# Nanobody Edits Against the Helical Face of Methyl-accepting Chemotaxis Protein 4

The surface covered by this nanobody is formed by two helical stretches of the target and the loops beside them. Greasy side chains line its middle, while charged residues and a glycine-containing loop lie toward its edges. The target is methyl-accepting chemotaxis protein 4, from bacteria. Everything below comes from modelled complexes of target and binder: both structures and outcomes were computed, not measured.

Target sequence: METAVSLLAAIHARQQKGEMSAEKAKELAAGLLRELRYGKEGYFWADTTEGVNVVLYGRKDTEGRNRLADKDAKGVFYVKEFLARGKTGGYVEYLFTKKGQTAPLPKRSYVLLFKPFGWVVGTGYYR

Starting nanobody: QVQLQESGGGLVQPGGSLRLSCAASGDISDFLFMGWYRQSPGKQRELVATILDANKITHVYSVKGRFTISRENAKNAWYLQMNSLKPEDTGVYYCHALSVPEGNSWGQGTQVTVSS

Structure prediction before any mutation:
């Protein structure tokens, strides 16, 4: 998480210096988050504080969609949990489907609000 | 668009060292990020090390203390010095950069194999 936040902060600092527009900064940041992969299956996503998906690895058709009503197989509204727990940083446990699979699996994710862009950034593990 | 080219990969014994180089087609002085990713067979590409903006350096935990990233602006290049190599470091290593306004750029990759 610290690496992702540091990268977003660096882009935002360049925007504040007038090197790019806010729209361009968010575009570059989303592209960077999409490429921030780690370990076996680690990746980052982001949703706006309104629940609109900014980036989700392998799910381009989800970008731009409001996810507040999305729930896992156990009825957990996991995006609502991301937004709530992300305000101060926290963990969310839920079921989620790996890219290219149909079976939902247990996932534990850390989420944190990046205030300058109004994005809740998340990353996690499948159990 | 900035073009990136890796070199310096190869076969090395456990405990050995390699130095990877990334050459950019243009001036890197104002690059926002310069870094290295790796991909092992059957796994996703992962971040290994990066230089943020001026001189903020970040390493993946598993390589901390063994790998060193550096840059040489005069040659439009950055490097990954890999020491105390382990079989788990085996993979294809890609260089990566973020420049404004060009965006993200990737090299073609160089193979690193750590085997006895």
């Amino acid at each position: 998480m610290e690496t992702a936040v540091s990268l977003l902060a660096a882009i935002h600092a360049r925007q504040q210096k007038g090197e790019m527009s806010a729209e361009k900064a968010k575009e570059l940041a989303a592209g960077l988050l999409r490429e921030l992969r780690y370990g076996k299956e680690g990746y980052f996503w982001a949703d706006t504080t309104e629940g609109v998906n900014v980036v989700l690895y392998g799910r381009k058709d989800t970008e731009g969609r409001n996810r507040l009503a999305d729930k896992d197989a156990k009825g957990v509204f996991y995006v609502k949990e991301f937004l709530a727990r992300g305000k101060t940083g926290g963990y969310v446990e839920y079921l989620f489907t790996k890219k290219g699979q149909t079976a939902p699996l247990p996932k534990r994710s850390y989420v944190l609000l990046f205030k300058p862009f109004g994005w809740v950034v998340g990353t996690g593990y499948y159990r | 668009q900035v073009q990136l080219q890796e070199s310096g990969g190869g076969l090395v014994q456990p405990g050995g060292s390699l130095r990877l180089s990334c050459a950019a087609s243009g001036d890197i002085s104002d690059f926002l990020f310069m870094g290295w990713y790796r991909q092992s067979p059957g796994k996703q590409r992962e971040l290994v090390a990066t230089i943020l903006d001026a001189n903020k350096i970040t390493h993946v935990y598993s390589v901390k203390g063994r790998f060193t990233i550096s840059r040489e602006n005069a040659k439009n290049a950055w490097y990954l010095q890999m020491n105390s190599l382990k079989p788990e470091d085996t993979g294809v290593y890609y260089c990566h950069a973020l420049s404004v306004p060009e965006g993200n750029s990737w090299g073609q990759g160089t193979q690193v194999t750590v085997s006895s």

Residues are numbered sequentially along each chain as shown. The target's greasy strip includes L7, A10, I11, L28 and L32, with R14 and K24 supplying positive charge nearby. In the starting design, binder residues L32 and F33 in CDR1 and L98 in CDR3 lay on this strip. Binder D53 in CDR2 formed a salt bridge with target R14. The binder's framework held the target's E35–G42 segment, with R45 forming a salt bridge to E35 and Q44, E46 and L47 lying along the loop. This design was the first parent.

## D30S/F33I

With D30S and F33I, both in CDR1, the candidate was predicted to stabilize the complex, and it became the parent. Binder F33 had touched target L7, A10, I11 and L32; I33 kept only L7. D30 had made a backbone hydrogen bond to target R14, a role that passed to binder F31, leaving S30 in light contact. Isoleucine's smaller bulk may have suited the greasy strip better, though the contacts alone do not explain the gain.

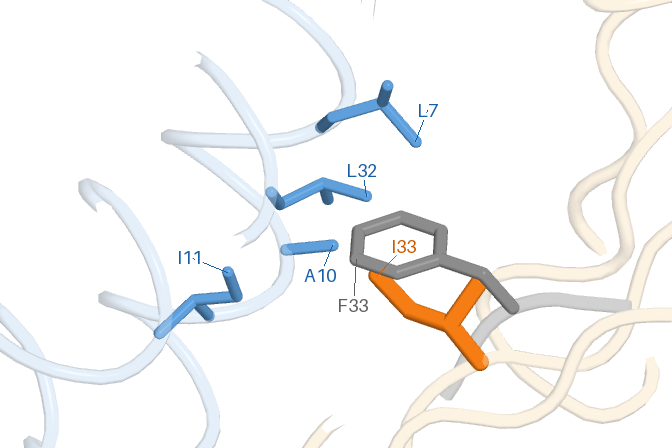
F33I in close-up, with the old side chain in gray, the new one in orange and the target's L7, A10, I11 and L32 in blue. Each close-up shows one of several predicted models, with close polar atoms joined by dashes; a bond that most other predictions lack is treated as absent in the text.

## I33M/V100L

This candidate combined I33M in CDR1 with V100L in CDR3 and was expected to be a much weaker binder, so the parent stayed. I33 had rested on target L7, and V100 had lightly met K24 and L28. Neither replacement could be placed reliably in the model. Both edits kept a greasy side chain but made it longer, which may have disturbed the fit; the pair cannot be separated.

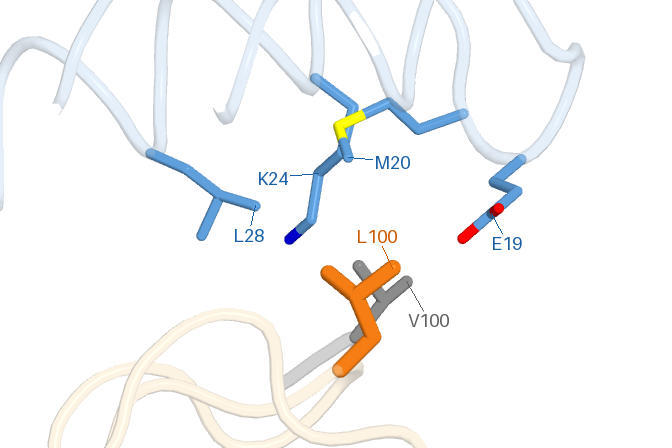
V100L in close-up, beside the target's E19, M20, K24 and L28.

## L32Y/T50Y

Two tyrosines came in together, L32Y in CDR1 and T50Y in CDR2, and the complex was predicted to be destabilized. The parent was kept. L32 had lain against target R14, while T50 only grazed L7. The model gave no dependable position for either tyrosine. Both are larger than the residues they replaced, so crowding is a plausible cause, but the blame cannot be divided.

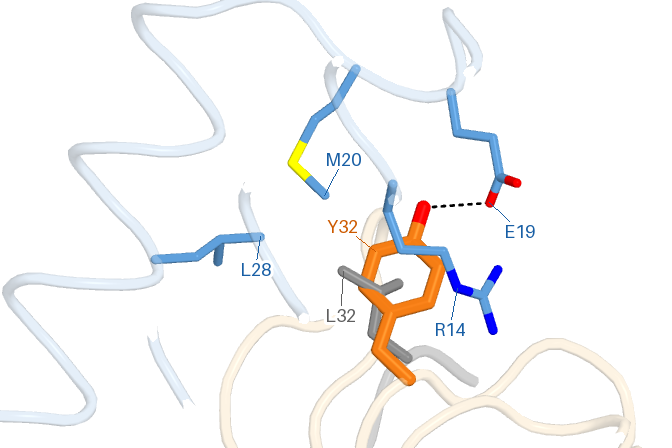
L32Y in close-up, with the target's R14, E19, M20 and L28.

## L32I/L98V

L32I in CDR1 was joined by L98V in CDR3, and predicted binding was essentially unchanged; the parent remained in place. I32 touched target A10 and I11 as well as R14. V98, however, lost L98's contact with I11 and met L28 only lightly. Valine is smaller than leucine, so its shorter reach may have offset what was gained in CDR1.

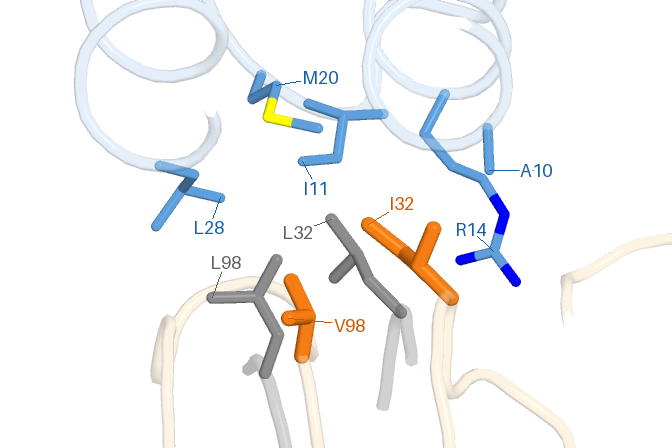
L32I and L98V in close-up, with the target's A10, I11, R14, M20 and L28.

## L32I/T58N

Here L32I appeared again, now with T58N in CDR2, and the candidate was expected to be a stronger binder than the parent, whose place it took. I32 touched target A10 and R14. N58 made only light contact with S6, where T58 had lightly met both T3 and S6. Unlike the previous candidate, this one retained L98, which may have helped, but a contribution from T58N cannot be ruled out.

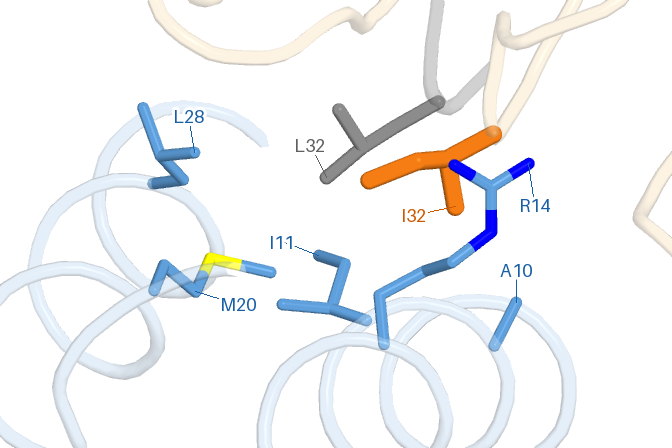
L32I in close-up, with the target's A10, I11, R14, M20 and L28.

## L98F/S99Q

Neighboring CDR3 residues changed in L98F/S99Q, and the prediction was a strongly destabilized complex. The parent stood. L98 had been in contact with target I11 and L28, with S99 lightly touching L28. Neither new side chain had a trustworthy modelled position. Phenylalanine is greasy but bulkier than leucine, and may not have fitted there; S99Q also added length, so its share is unknown.

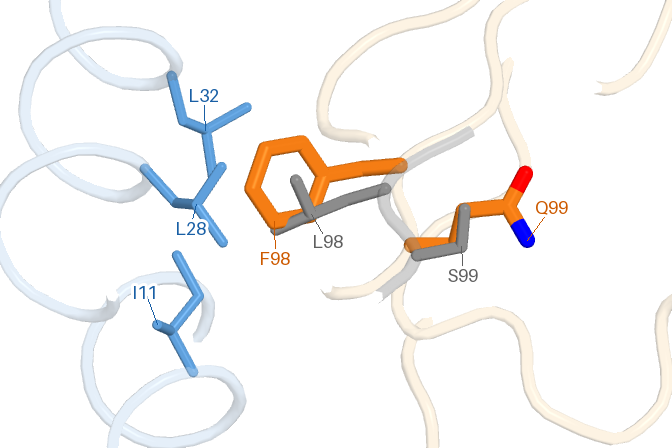
L98F and S99Q in close-up, with the target's I11, L28 and L32.

## A54G/L98S

A54G in CDR2 and L98S in CDR3 made a candidate that was expected to bind far more weakly, and the parent was retained. A54 had no steady contact with the target, whereas L98 touched I11 and L28. The modelled positions of both replacements were unreliable. Serine is small and polar, a poor chemical match for those greasy neighbors, although A54G may also have contributed.

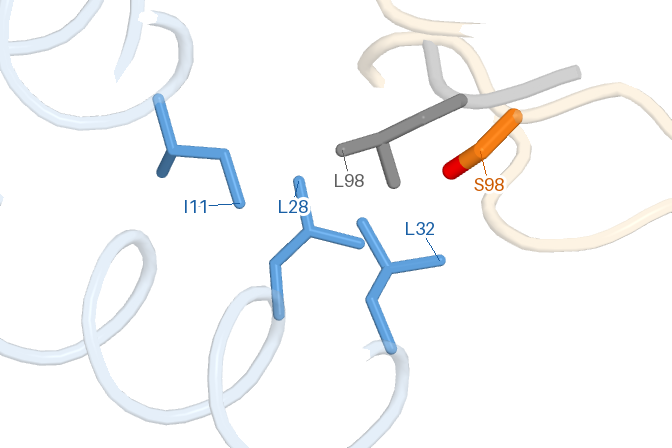
L98S in close-up, with the target's I11, L28 and L32.

## F31I/P101E

F31I in CDR1 and P101E in CDR3 gave a candidate predicted to stabilize the complex strongly, and it became the new parent. F31's backbone hydrogen bond to target R14 passed to binder I32, while I31 had no steady contact. E101 lightly touched K24, as P101 had. Its negative charge near that lysine may have helped, but the model showed no salt bridge. The complex also lost the one between binder D53 and target R14, so the contacts do not account for so large a gain.

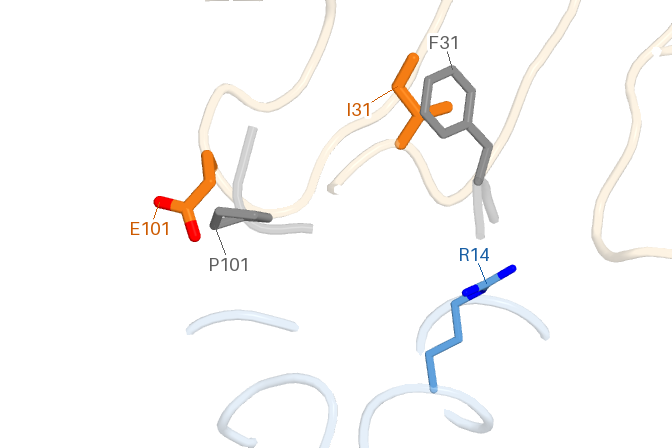
F31I and P101E in close-up, with the target's R14.

## D53E/S99K

The next pair, D53E in CDR2 and S99K in CDR3, was predicted to destabilize the complex, leaving the parent unchanged. D53 had lightly touched target R14; E53 lightly touched A13 instead. K99 stayed in slight contact with L28, but its neighbors L98 and V100 lost their contacts with L28 and K24, respectively. A charged lysine beside greasy L28 may have been unfavorable, though D53E could share responsibility.

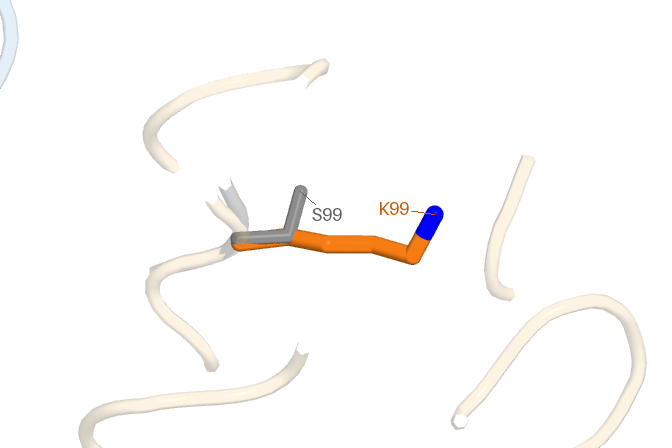
S99K in close-up, with no target residue near enough to be drawn.

## I32K/I33M

With I32K and I33M side by side in CDR1, the candidate was expected to be a far weaker binder, and it was not carried forward. I32 had contacted target R14 and made a backbone hydrogen bond to it. K32 lay against L28 instead, M33 moved from L7 to L32, and the whole binder shifted. Lysine carries the same charge as R14, so repulsion may have contributed, alongside any effect of I33M.

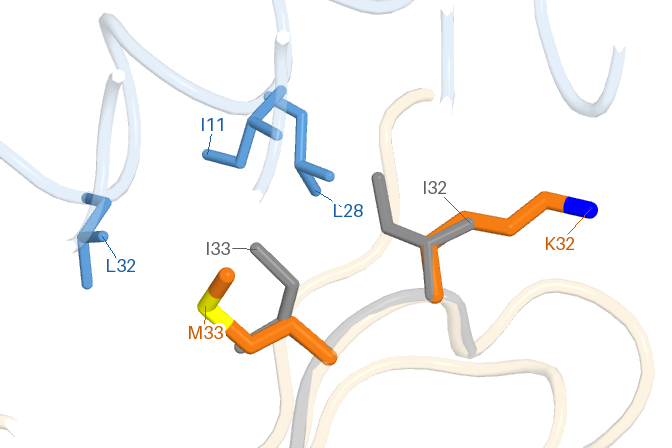
I32K and I33M in close-up, the old binder laid onto the new pose, with the target's I11, L28 and L32.

## T50F/N104H

T50F in CDR2 and N104H in CDR3 together were predicted to weaken binding, and the parent held its place. F50 gained firm contact with target T3 and L7. H104's side chain hydrogen-bonded to the backbone of L28, where N104 had bonded to that of G31, and it also touched G31 and L32. Elsewhere, binder I32 lost its backbone hydrogen bond to R14. The bulkier side chains may have gained local contact at the expense of the wider fit.

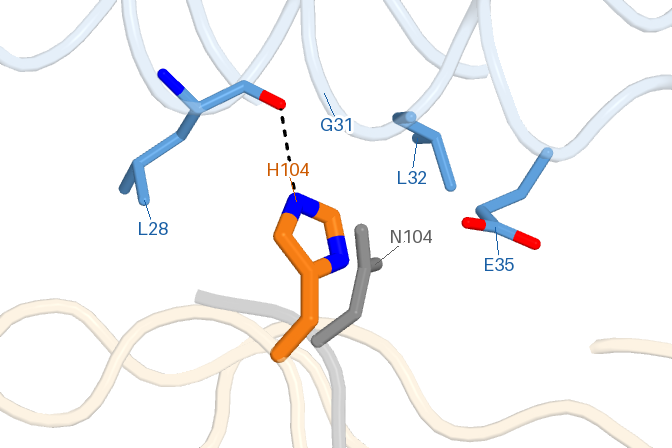
N104H in close-up, with the target's L28, G31, L32 and E35.

## L98M/N104R

Both edits, L98M and N104R, fell in CDR3, and the complex was predicted to be severely destabilized; the parent was kept. M98 touched target L32 as well as I11 and L28, and R104 formed a salt bridge with E35. Yet the binder shifted, and N104's side-chain bond to the backbone of G31 was gone. Because binder R45 already paired with E35, a second positive partner may have added little.

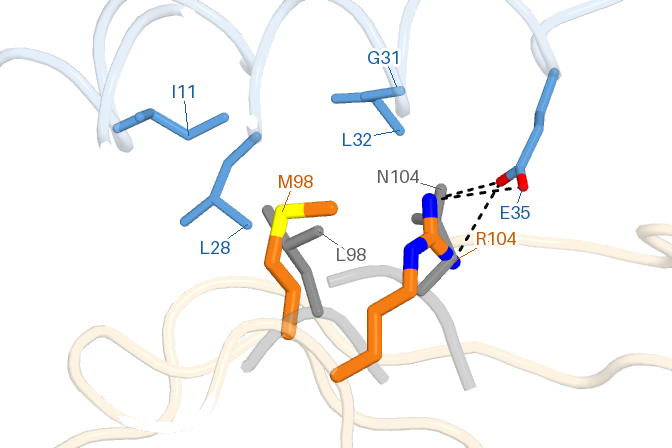
L98M and N104R in close-up, with the target's I11, L28, G31, L32 and E35.

## I32L/H96D

I32L in CDR1 and H96D in CDR3 yielded a much weaker predicted binder, so the parent did not change. L32 still touched target R14 and added M20, but the backbone hydrogen bond from this position to R14 disappeared. H96 had lightly met L32 of the target; D96 had no steady contact. Placing a negative charge near that greasy leucine may have been costly, but the effect of I32L cannot be separated from it.

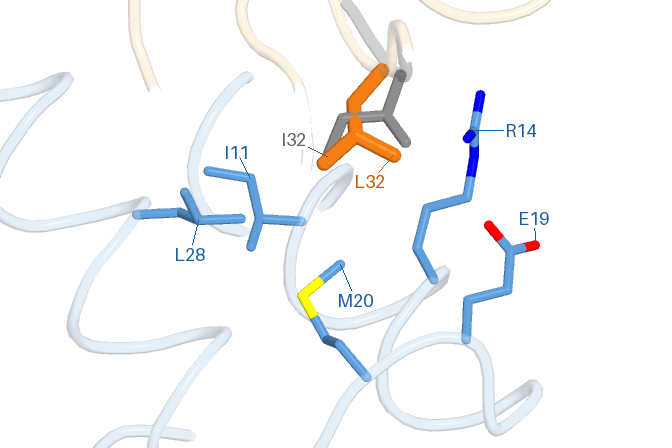
I32L in close-up, with the target's I11, R14, E19, M20 and L28.

## I33F/L98I

The candidate with I33F in CDR1 and L98I in CDR3 was predicted to be strongly destabilized, and the parent remained. F33 recovered contacts with target L7, A10, I11 and L32. I98 touched L32 but lost L98's contacts with I11 and L28. The larger phenylalanine may have crowded this part of the interface; more contact at one position did not bring a better prediction.

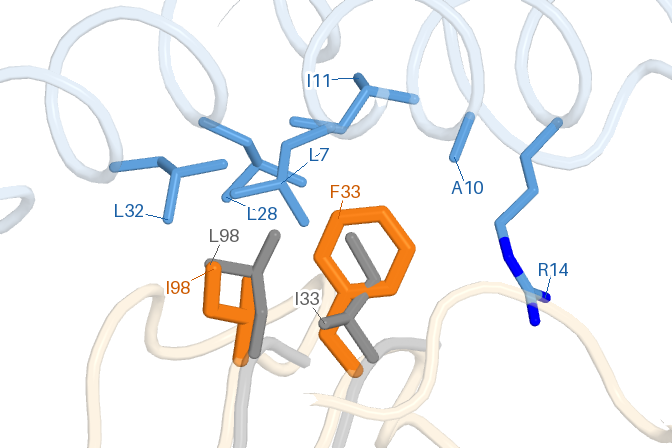
I33F and L98I in close-up, with the target's L7, A10, I11, R14, L28 and L32.

## T50Q/L52P

In CDR2, T50Q and L52P were combined, and the candidate was expected to bind far less well than the parent, which was retained. L52 had rested against target S6, L7 and A10; P52 made only light contact with L7 and A10. Q50 lay on L7. Proline is rigid and reaches less far than leucine, a likely handicap here, while T50Q placed a polar side chain on a greasy one.

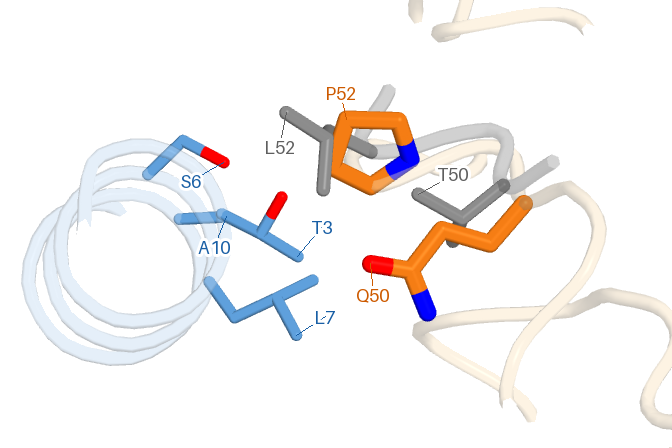
T50Q and L52P in close-up, with the target's T3, S6, L7 and A10.

## D53E/L98Y

D53E returned in CDR2, this time with L98Y in CDR3, and a large loss of stability was predicted. The parent was not replaced. D53 had lightly touched target R14, and L98 had covered I11 and L28; neither replacement was placed dependably. Tyrosine is bulkier and more polar than leucine, which may have suited those neighbors poorly, but D53E was again part of a losing pair.

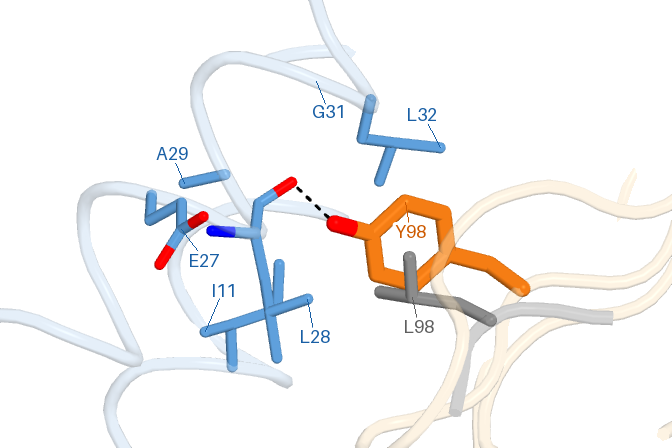
L98Y in close-up, with the target's I11, E27, L28, A29, G31 and L32.

## The Final Design

The best design overall was the parent established by F31I/P101E. Relative to the starting nanobody it carried D30S/F31I/L32I/F33I/T58N/P101E, and it was predicted to be a far stronger binder. Its interface was modelled with confidence.

Final nanobody: QVQLQESGGGLVQPGGSLRLSCAASGDISSIIIMGWYRQSPGKQRELVATILDANKINHVYSVKGRFTISRENAKNAWYLQMNSLKPEDTGVYYCHALSVEEGNSWGQGTQVTVSS

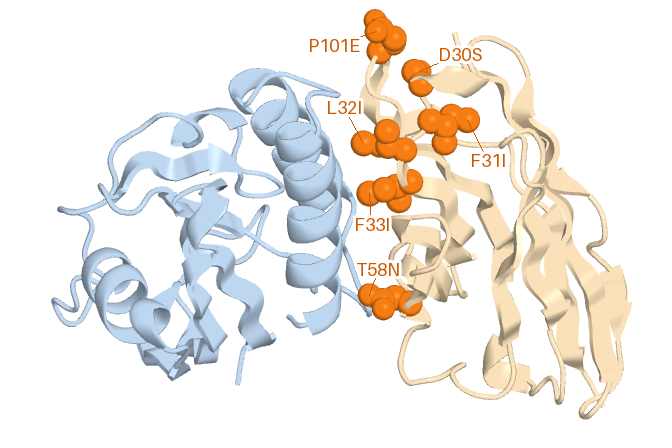
The whole final complex, with the target in pale blue, the binder in pale orange and the side chains that differ from the start as orange spheres.

## What This Target Wants From a Binder

The predictions favor compact, greasy side chains over the target's helical strip. At binder position 33, isoleucine was the preferred choice: phenylalanine and methionine appeared only in weaker candidates. Isoleucine also served well at 32, where tyrosine, lysine and a return to leucine all accompanied losses. These edits came in pairs, so the preferences are strong hints, not isolated effects.

Binder position 98 favored leucine, which covers target I11 and L28. Valine was tolerated alongside L32I, while phenylalanine, serine, methionine, isoleucine and tyrosine all came with large predicted losses. In CDR2, the predictions favor keeping L52 against S6, L7 and A10, and a small T50 beside it; tyrosine, phenylalanine and glutamine at 50 each belonged to a weaker candidate.

Polar contacts matter at the edges. The final model kept binder R45 paired with target E35, Q44 and its framework neighbors along R37–G42, and N104's side chain bonded to the backbone of G31. Histidine or arginine at 104 did not improve the prediction, even with new contacts. An acidic residue at 101, near K24, is worth keeping, although its benefit was never separated from that of F31I.

The predictions advise against bulk or polarity at 98, lysine at 32 near R14, and judging an edit by its local contacts alone. Several candidates gained contacts at the edited position and were still predicted to bind less well.